# Redesigning a Three-Helix Minibinder Against a DUF1931 Family Protein

The target is a DUF1931 family protein from a Chloroflexota bacterium, and the sequence shown may be one domain of it. The binder is a 76-residue minibinder. Structures and binding effects alike are computed, the latter from how a structure prediction model rates each interface; nothing here is measured.

Target sequence: MAGADPVLARRAALVAICEPAANGVIDRVVDEAVHAAGRFGLTRERAHAYTAGIKDTLPRAFEAMKMPDGLERSAHIDALAQAVRGVSDAHHIPRIVERGLVVIAVRIAREVIRRRAAEHGFTPDELEKEFVSFADQLEDRLSRM

Starting binder, the first current lead: SFKEDMLKKLEKIVKKDNENNKDGNKKSDEEALEFLERLVSRVAKKLKKKSSSDDDDFDDKDKKDDDFDDFDDFLD

Modelled complex:
Amino acid sequence: MAGADPVLARRAALVAICEPAANGVIDRVVDEAVHAAGRFGLTRERAHAYTAGIKDTLPRAFEAMKMPDGLERSAHIDALAQAVRGVSDAHHIPRIVERGLVVIAVRIAREVIRRRAAEHGFTPDELEKEFVSFADQLEDRLSRM
Amino acid sequence: SFKEDMLKKLEKIVKKDNENNKDGNKKSDEEALEFLERLVSRVAKKLKKKSSSDDDDFDDKDKKDDDFDDFDDFLD
């Protein structure tokens, strides 16, 4: 079925799991971030504007997540990182905060993936491993920019 | 150990940023880290929220809860 490429089948399952949940996860994390802001200066208005920009990058993330390994996938991950950085710069989000928010979002996404893997015919460990491979590449690109 | 894992990663990020920042503002980095630590603590608390109707929690003090007990409530 799906041809003989189990990697691409896992990646398609990742997108099917993550795409319906992504906006909700981002919204909830941002709500908590506003309450955590203290003296950092993150207003609700600034948080919502940043969030809208980040949500606009999600289609790039889902496209990159399902691609086979190779130069084209790497180029899509580079474009995603540049889009995320562009949103962060437009809203004056410091590098440390950008990286921290990505780390937190990735950790929550791993839990979503683990909880829903069986519904898509996969073990939690195999889908989480595939996702972490993608997330590590994105985080690495952001850290070098 | 969701909270511990995240705090370790955040500290690594700040340390690397301090090493790469030639004119670094350590006060600004510390404020960002404090924000992120508070965020992690709030998210962890919401994810581990159990039924709120216990009158006395004296028997639950040795419970280590790395799992997401209220994950679906967190997303709602």
């Amino acid at each position: 079925m799906a041809g003989a490429d189990p990697v691409l089948a896992r990646r398609a399952a990742l997108v099917a799991i993550c795409e319906p949940a992504a906006n909700g996860v981002i919204d909830r994390v941002v709500d908590e971030a506003v309450h955590a802001a203290g003296r950092f200066g993150l207003t609700r208005e600034r948080a919502h504007a940043y969030t809208a920009g980040i949500k606009d990058t999600l289609p790039r993330a889902f496209e990159a997540m399902k691609m086979p390994d190779g130069l084209e996938r790497s180029a899509h991950i580079d474009a995603l990182a540049q889009a995320v950085r562009g949103v962060s710069d437009a809203h004056h989000i410091p590098r440390i905060v950008e990286r921290g928010l990505v780390v937190i979002a990735v950790r929550i996404a791993r839990e979503v993936i683990r909880r829903r893997a069986a519904e898509h015919g996969f073990t939690p460990d195999e889908l989480e491993k595939e996702f972490v491979s993608f997330a590590d590449q994105l985080e690495d690109r952001l850290s070098r920019m | 150990s969701f909270k511990e894992d995240m705090l370790k990663k955040l500290e690594k990020i700040v340390k690397k940023d301090n090493e790469n920042n030639k004119d670094g503002n350590k006060k600004s980095d510390e404020e960002a880290l404090e924000f992120l630590e508070r965020l992690v603590s709030r998210v962890a608390k919401k994810l581990k929220k159990k039924s709120s109707s216990d009158d006395d929690d004296f028997d639950d003090k040795d419970k280590k809860d790395d799992d997401f007990d209220d994950f679906d409530d967190f997303l709602d």

The target site is mostly helical. One part runs from Val25 to Ala36, and a longer stretch from Arg95 to Arg115 offers greasy residues such as Ile96, Val103, Ile104 and Ile108 among many arginines. A loop, Ala37 to Gly41, lies between them. Glu32 and Glu111 add negative charge. The binder meets this surface with three helices and the loop before the third.

## Met6Ser + Phe35Asn + Phe68Gly

Problem: These mutations fall in helix 1, helix 2 and the loop before helix 3. What do they do to the binder's predicted affinity for the target?

Solution: They lower it by a large margin, so the current lead stays. In the lead, Met6 covers target Val103, Ile104 and Arg107, Phe35 fills a pocket lined by Ala33, Ala36, Phe40 and Val97, and Phe68 lies against Arg107 and Glu111. The model finds no reliable placement for the variant. Probably too much greasy surface is lost at once, though the three losses can't be separated.

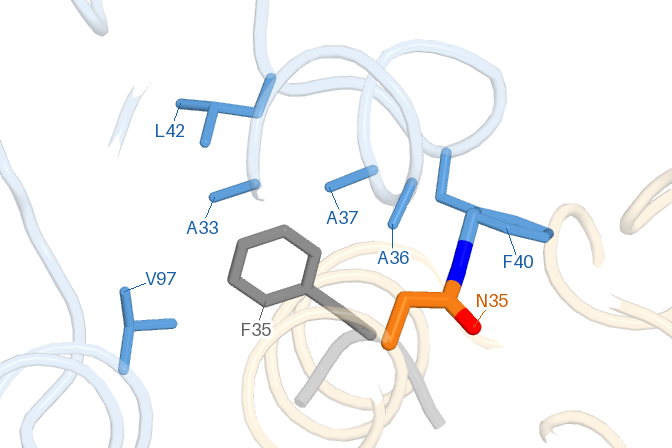
Close-up of Phe35Asn, old side chain gray and new one orange, with target residues including Ala33, Ala36, Phe40 and Val97 in blue. The close-ups each come from a single predicted structure, whose polar contacts are dashed; the description keeps to bonds found in a majority of the models.

## Lys9Gly + Ile13Phe

Problem: Both positions are in helix 1. Would this variant be expected to bind the target less well than the current lead?

Solution: Yes, less well, and the lead is kept. Phe13 still touches target Ile96 and Arg99, as Ile13 does. Gly9 has no side chain to replace Lys9's contact with Val103, and Asp17, Asp29 and Ala32 all lose Ile96. Glycine also tends to loosen a helix, which may contribute.

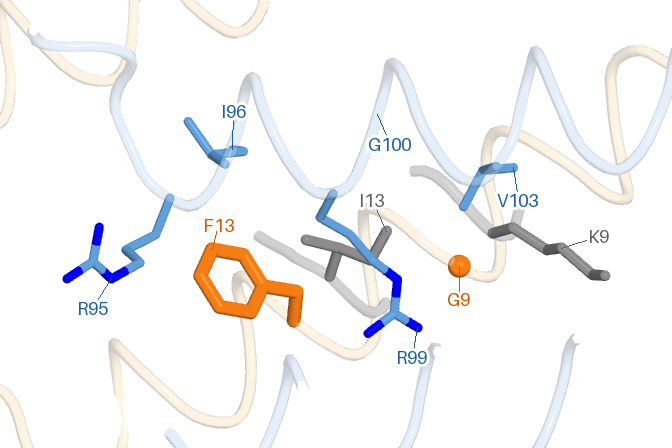
Close-up of Lys9Gly and Ile13Phe beside target residues Ile96, Arg99 and Val103.

## Asp17His + Ala32Gln + Phe74Tyr

Problem: One mutation falls in each helix. How would you describe their combined impact on binding?

Solution: Strongly negative, most likely; the lead is unchanged. In it, Asp17 and Ala32 both rest on target Ile96, while Phe74 packs against Arg28 and Ile108. The variant has no dependable pose, so its new contacts can't be read. Larger, more polar groups beside greasy Ile96 may fit poorly, but no single mutation can be blamed.

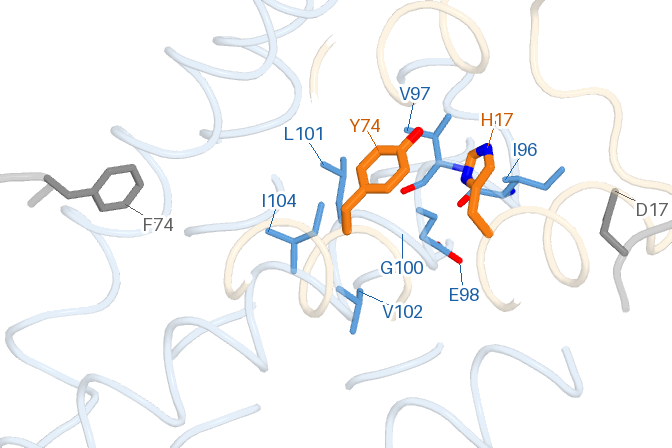
Close-up of Asp17His and Phe74Tyr, the variant laid onto the earlier design's pose, with target residues including Ile96, Val97 and Gly100.

## Leu36Ala + Phe74Tyr

Problem: Leu36 is in helix 2 and Phe74 in helix 3. True or false: this variant is predicted to bind the target less tightly than the current lead does.

Solution: True, it binds much less tightly on this prediction, and the lead remains. Leu36 covers Ile96, Val97 and Gly100 on the target, and alanine offers far less greasy surface there. Phe74Tyr recurs from the previous design, again in company, so its own share stays unknown. The variant's pose is too uncertain to interpret.

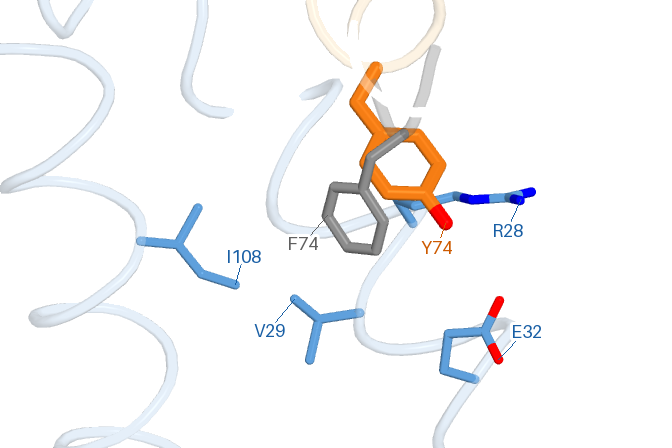
Close-up of Phe74Tyr, the variant laid onto the earlier design's pose, near target residues Arg28, Val29, Glu32 and Ile108.

## Asp17Pro + Asp29Glu + Arg42Pro

Problem: Helix 1 takes one proline, and helix 2 takes another along with a glutamate. What does this do to the predicted affinity?

Solution: It lowers it greatly, leaving the lead in place. Arg42 forms a salt bridge with target Glu32 and covers His35 and Ala36; proline has no charge to offer. Proline also tends to disrupt helices, a likely reason that the model can't place this variant with confidence.

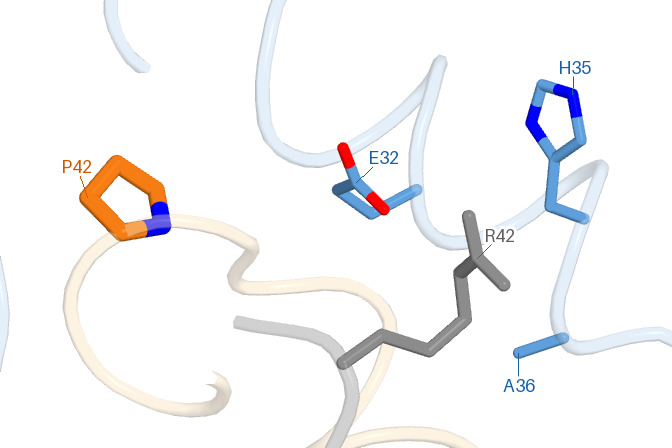
Close-up of Arg42Pro, the variant laid onto the earlier design's pose, with target residues Glu32, His35 and Ala36.

## Leu10Glu + Lys46Arg + Leu75Ser

Problem: The mutations are spread over helices 1, 2 and 3. Would the variant be expected to bind less well than the current lead?

Solution: Yes, far less well, so nothing is carried forward. Leu75 sits against target Val25, Leu10 only grazes Gly100, and Lys46 pairs with Glu32. Arginine keeps Lys46's positive charge, so the likelier trouble is the polar replacement of two leucines. With no trustworthy pose, that remains a guess.

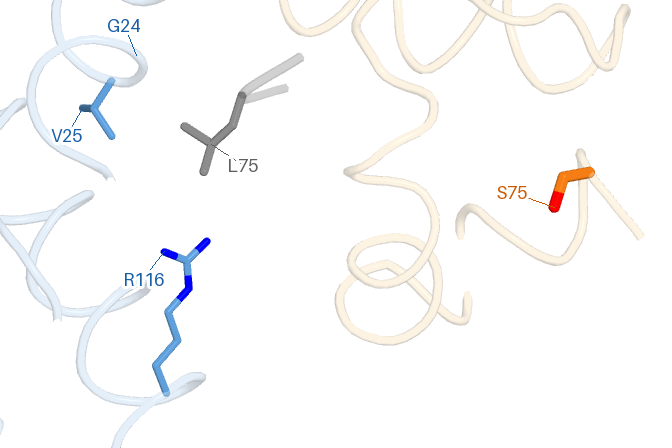
Close-up of Leu75Ser, the variant laid onto the earlier design's pose, with target residues Gly24, Val25 and Arg116.

## Lys9Leu + Arg38Ala + Phe71Tyr

Problem: Again each helix changes once. How would you describe the impact on binding?

Solution: Negligible, most likely; the lead is retained. Leu9 keeps the contact with target Val103 and removes a positive charge near Arg110. Ala38 gives up a side-chain hydrogen bond to the backbone of Ala36 and Ala37. Tyr71 holds Ile108, Glu111 and Arg115 but leaves Val112, and Phe68 loses its backbone hydrogen bond to Arg115. Gains and losses may roughly cancel.

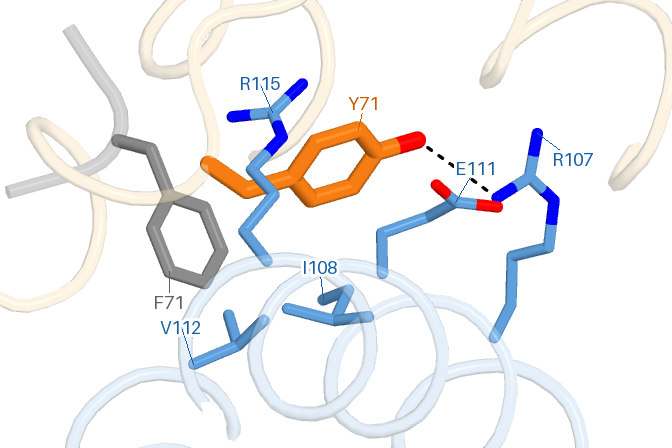
Close-up of Phe71Tyr with target residues Ile108, Glu111, Val112 and Arg115.

## Ala32Ile + Phe68Gln

Problem: Ala32 is in helix 2, Phe68 in the loop. True or false: the variant is predicted to bind less tightly than the current lead.

Solution: True, and by a wide margin, so the lead stands. Ile32 keeps target Ile96 and adds Val97, yet Asp29 and Leu36 lose Ile96 and Phe35 loses Val97. Gln68 holds nothing steadily, giving up Arg107, Glu111 and the backbone bond to Arg115. Losing the aromatic ring at 68 is a plausible cause, but the bulkier residue at 32 may share it.

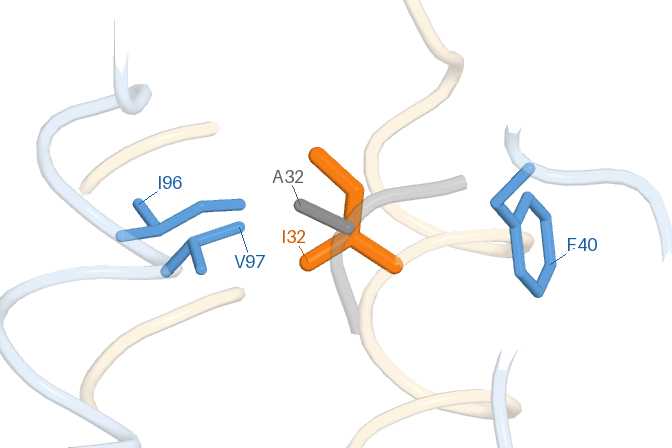
Close-up of Ala32Ile with target residues Phe40, Ile96 and Val97.

## Asp17Tyr + Ser41Lys

Problem: Position 17 is in helix 1 and position 41 in helix 2. What does this pair do to the predicted affinity?

Solution: It raises it, and both mutations are carried into the new current lead. Tyr17 now packs on target Arg95, where Asp17 rested on Ile96. An aromatic ring can lie well against an arginine side chain, which may help. Residue 41 has no steady target contact before or after, so its part is unclear.

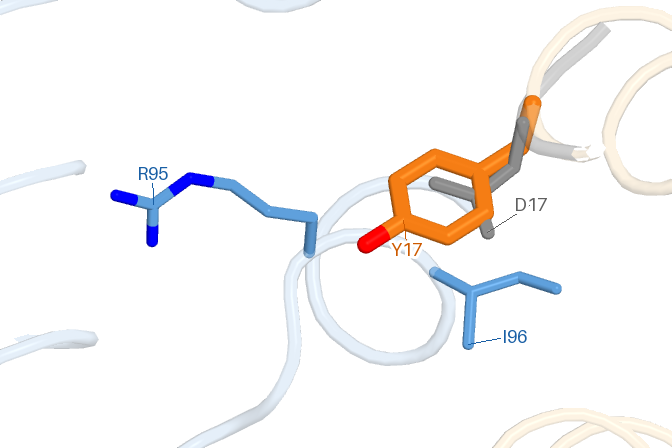
Close-up of Asp17Tyr with target residues Arg95 and Ile96.

## Ile13Met + Leu39Ile + Asp69Ala

Problem: These sit in helices 1, 2 and 3, on top of the previous pair. Would the variant be expected to bind less well than the current lead?

Solution: No, it would bind better on this prediction, and all three mutations join the lead. Met13 keeps target Arg99 and adds Gly100, perhaps because its side chain is long and flexible. Ile39 holds the same Glu32, Ala33 and Ile104 as Leu39, and residue 69 touches nothing steadily. Elsewhere, Glu31 gains a salt bridge with Arg39. The credit can't be divided.

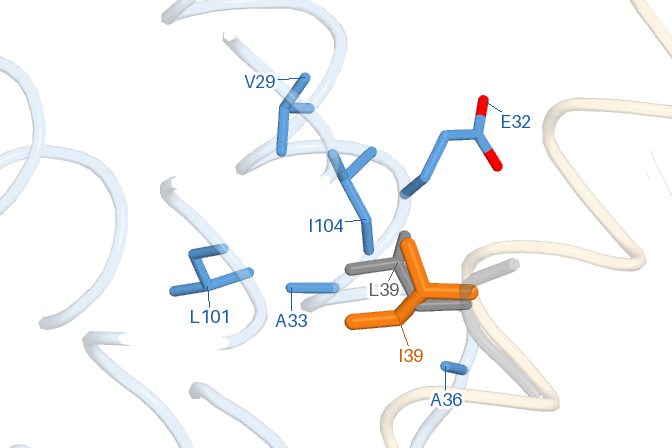
Close-up of Leu39Ile with target residues including Glu32, Ala33 and Ile104.

## Val40Ile + Phe68Asn + Leu75Asn

Problem: Helix 2, the loop and helix 3 each change. How would you describe the impact on binding?

Solution: Strongly negative, most likely; the lead is not replaced. Val40 touches target Ile104, Phe68 packs on Glu111, and Leu75 covers Val25. The model can't settle the variant's pose. Two polar asparagines in place of greasy residues are the likelier problem, since Val40Ile stays greasy.

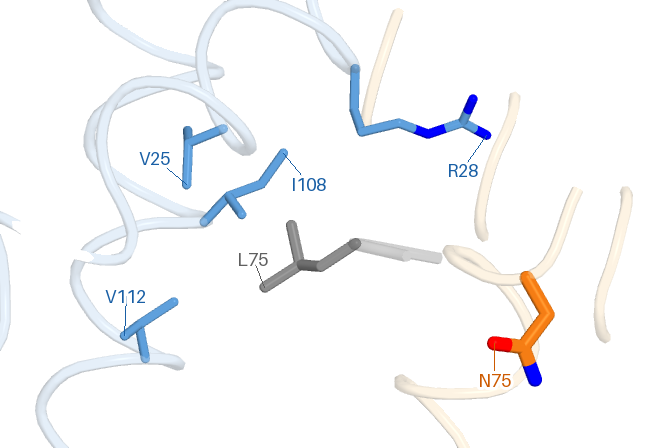
Close-up of Leu75Asn, the variant laid onto the earlier design's pose, with target residues Val25, Arg28, Ile108 and Val112.

## Ser28Glu + Phe71Tyr + Asp73Ala

Problem: Ser28 is in helix 2, the others in helix 3. True or false: the variant is predicted to bind less tightly than the current lead.

Solution: True, much less tightly, and the lead holds. Tyr71 keeps target Ile108 and Val112 but loses Glu111 and Arg115. Tyr17 also comes off Arg95, while Lys9 gains a salt bridge with Glu139. Phe71Tyr was nearly neutral in other company, so it need not be the cause; the contacts don't settle the matter.

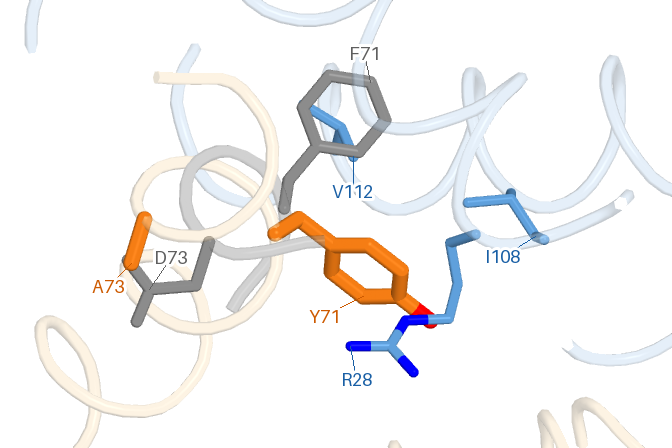
Close-up of Phe71Tyr and Asp73Ala, the old binder laid onto the new pose, with target residues Arg28, Ile108 and Val112.

## Phe2Arg + Lys46Arg + Asp72Ala

Problem: The mutations lie in helices 1, 2 and 3. What do they do to the predicted affinity?

Solution: They lower it sharply, and the lead stays. Phe2 packs on target Arg107, so an arginine there brings like charges together. Asp72 lightly touches Arg115, and alanine removes that opposite charge. Both could hurt, but the variant's pose is unreliable.

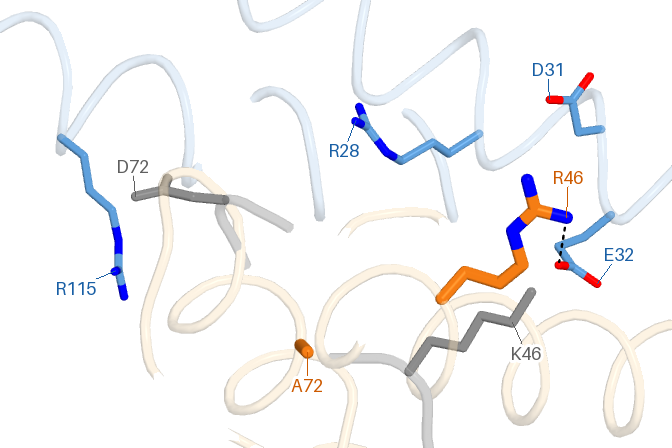
Close-up of Lys46Arg and Asp72Ala with target residues Arg28, Asp31, Glu32 and Arg115.

## Phe2Arg + Asp72Ala

Problem: This is the previous design with Lys46 left alone. Would it be expected to bind less well than the current lead?

Solution: Yes, far less well, so the lead survives. The large loss therefore doesn't need Lys46Arg. Arg2 only grazes target Arg107, consistent with charge repulsion, and Ala72 has no steady contact. Met6 also loses Val103, and Phe68 loses Glu111.

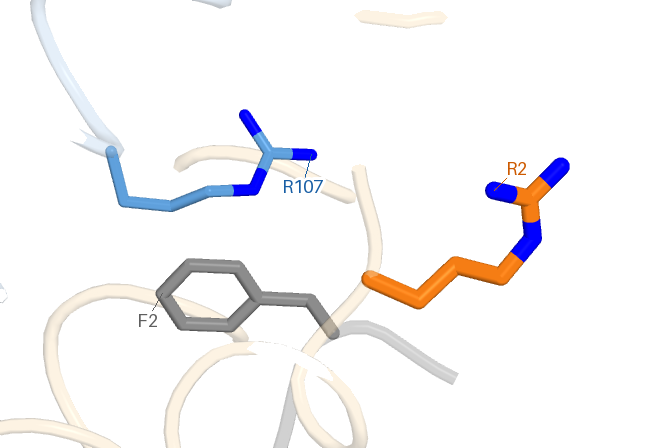
Close-up of Phe2Arg with target residue Arg107.

## Glu31Asp + Leu36Phe + Asp72Gln

Problem: Two mutations are in helix 2 and one in helix 3. How would you describe the impact on binding?

Solution: Strongly negative, most likely, and the lead is kept. Yet Asp31 retains the salt bridge with target Arg39, and Phe36 adds Ile96 and Val97 to Gly100. Gln72 drifts from Arg115, Met6 loses Val103 and Met13 loses Gly100. The larger ring at 36 may push neighbors out of place, but the contacts alone don't prove it.

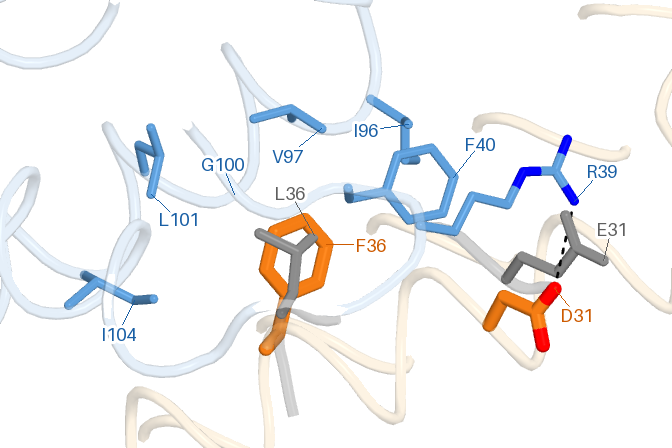
Close-up of Glu31Asp and Leu36Phe with target residues including Arg39, Phe40, Ile96 and Gly100.

## Phe2Arg + Leu75Ile

Problem: One mutation is near each end of the binder. True or false: the variant is predicted to bind less tightly than the current lead.

Solution: True, far less tightly, with no change of lead. Arg2 would again face target Arg107, like charge to like. Leu75 packs on Val25, and isoleucine is just as greasy, so its effect is harder to guess. No firm pose emerges.

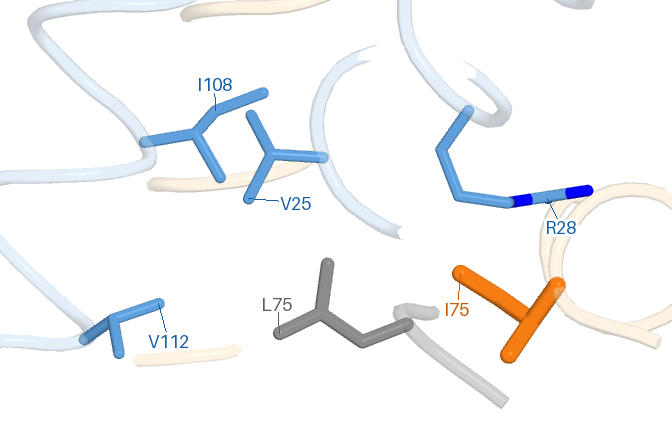
Close-up of Leu75Ile, the variant laid onto the earlier design's pose, with target residues Val25, Arg28, Ile108 and Val112.

## Lys3Pro + Arg38Ala

Problem: Lys3 is in helix 1 and Arg38 in helix 2. What does this pair do to the predicted affinity?

Solution: Nothing meaningful; affinity holds steady, and the lead is retained. Residue 3 has no steady target contact either way. Ala38 loses the side-chain hydrogen bond to the backbone of Ala36 and Ala37, as it did in an earlier near-neutral design, so that bond seems to add little.

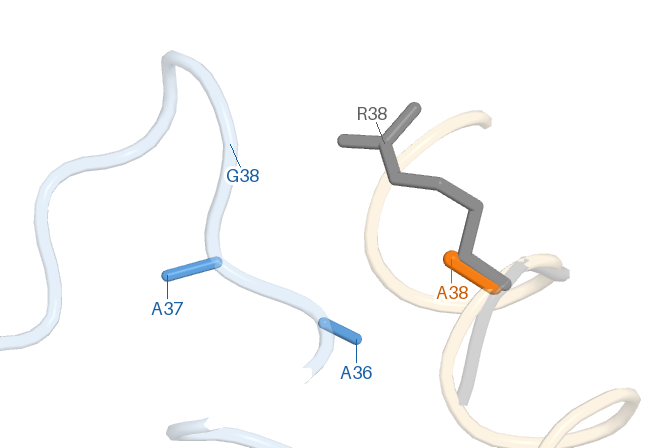
Close-up of Arg38Ala with target residues Ala36, Ala37 and Gly38.

## Asp66Glu + Leu75Ile

Problem: Asp66 is in the loop and Leu75 in helix 3. Would the variant be expected to bind less well than the current lead?

Solution: Yes, far less well, so the lead remains. Ile75 still packs on target Val25, and residue 66 keeps its charge and touches nothing steadily. The contacts don't explain the size of the drop. A change of side-chain shape at 75 is one possibility.

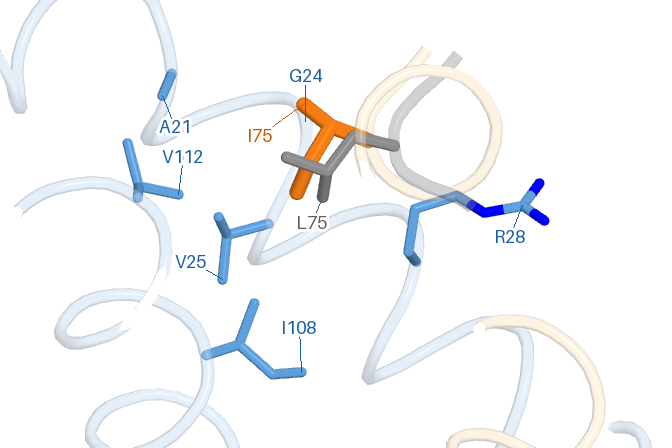
Close-up of Leu75Ile with target residues including Val25, Arg28, Ile108 and Val112.

## The best design and what this target wants

The overall best carries Ile13Met, Asp17Tyr, Leu39Ile, Ser41Lys and Asp69Ala, and is predicted to bind far better than the starting design.

Final binder: SFKEDMLKKLEKMVKKYNENNKDGNKKSDEEALEFLERIVKRVAKKLKKKSSSDDDDFDDKDKKDDDFADFDDFLD

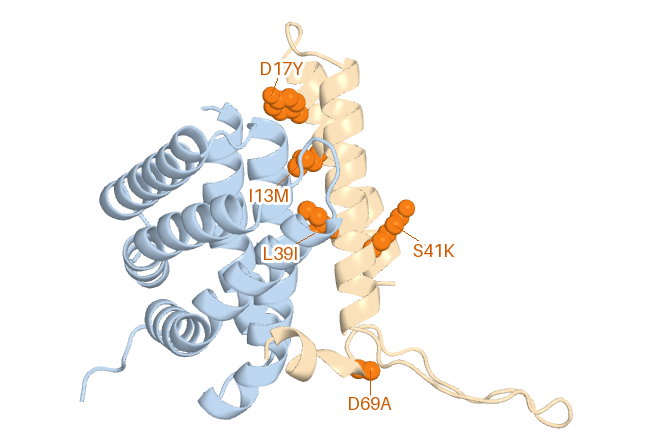
The whole final complex, target pale blue and binder pale orange, with side chains that differ from the start as orange spheres.

What does this target want from a binder? The predictions favor a greasy face across all three helices. Met6, Phe35, Leu36, Ile39 and Leu75 cover its greasy patches, and Phe2, Phe68 and Phe71 lie along the arginine-rich helix. At 68, glycine, glutamine and asparagine all accompany large predicted losses; at 75, so do serine, asparagine and even isoleucine. These mutations always came with others, so the pattern is suggestive, not proven.

Charge should complement the target. Arg42 and Lys46 suit Glu32, and Glu31 suits Arg39. Arginine at 2, facing Arg107, is best avoided, and keeping Asp72 near Arg115 looks prudent. Tyrosine at 17 appears in the improved designs, whereas histidine and proline there accompany losses. Position 38 tolerates alanine, and position 9 seems to accept leucine better than glycine. Prolines within the contacting helices are a risk, although one at position 3, away from the target, appears harmless.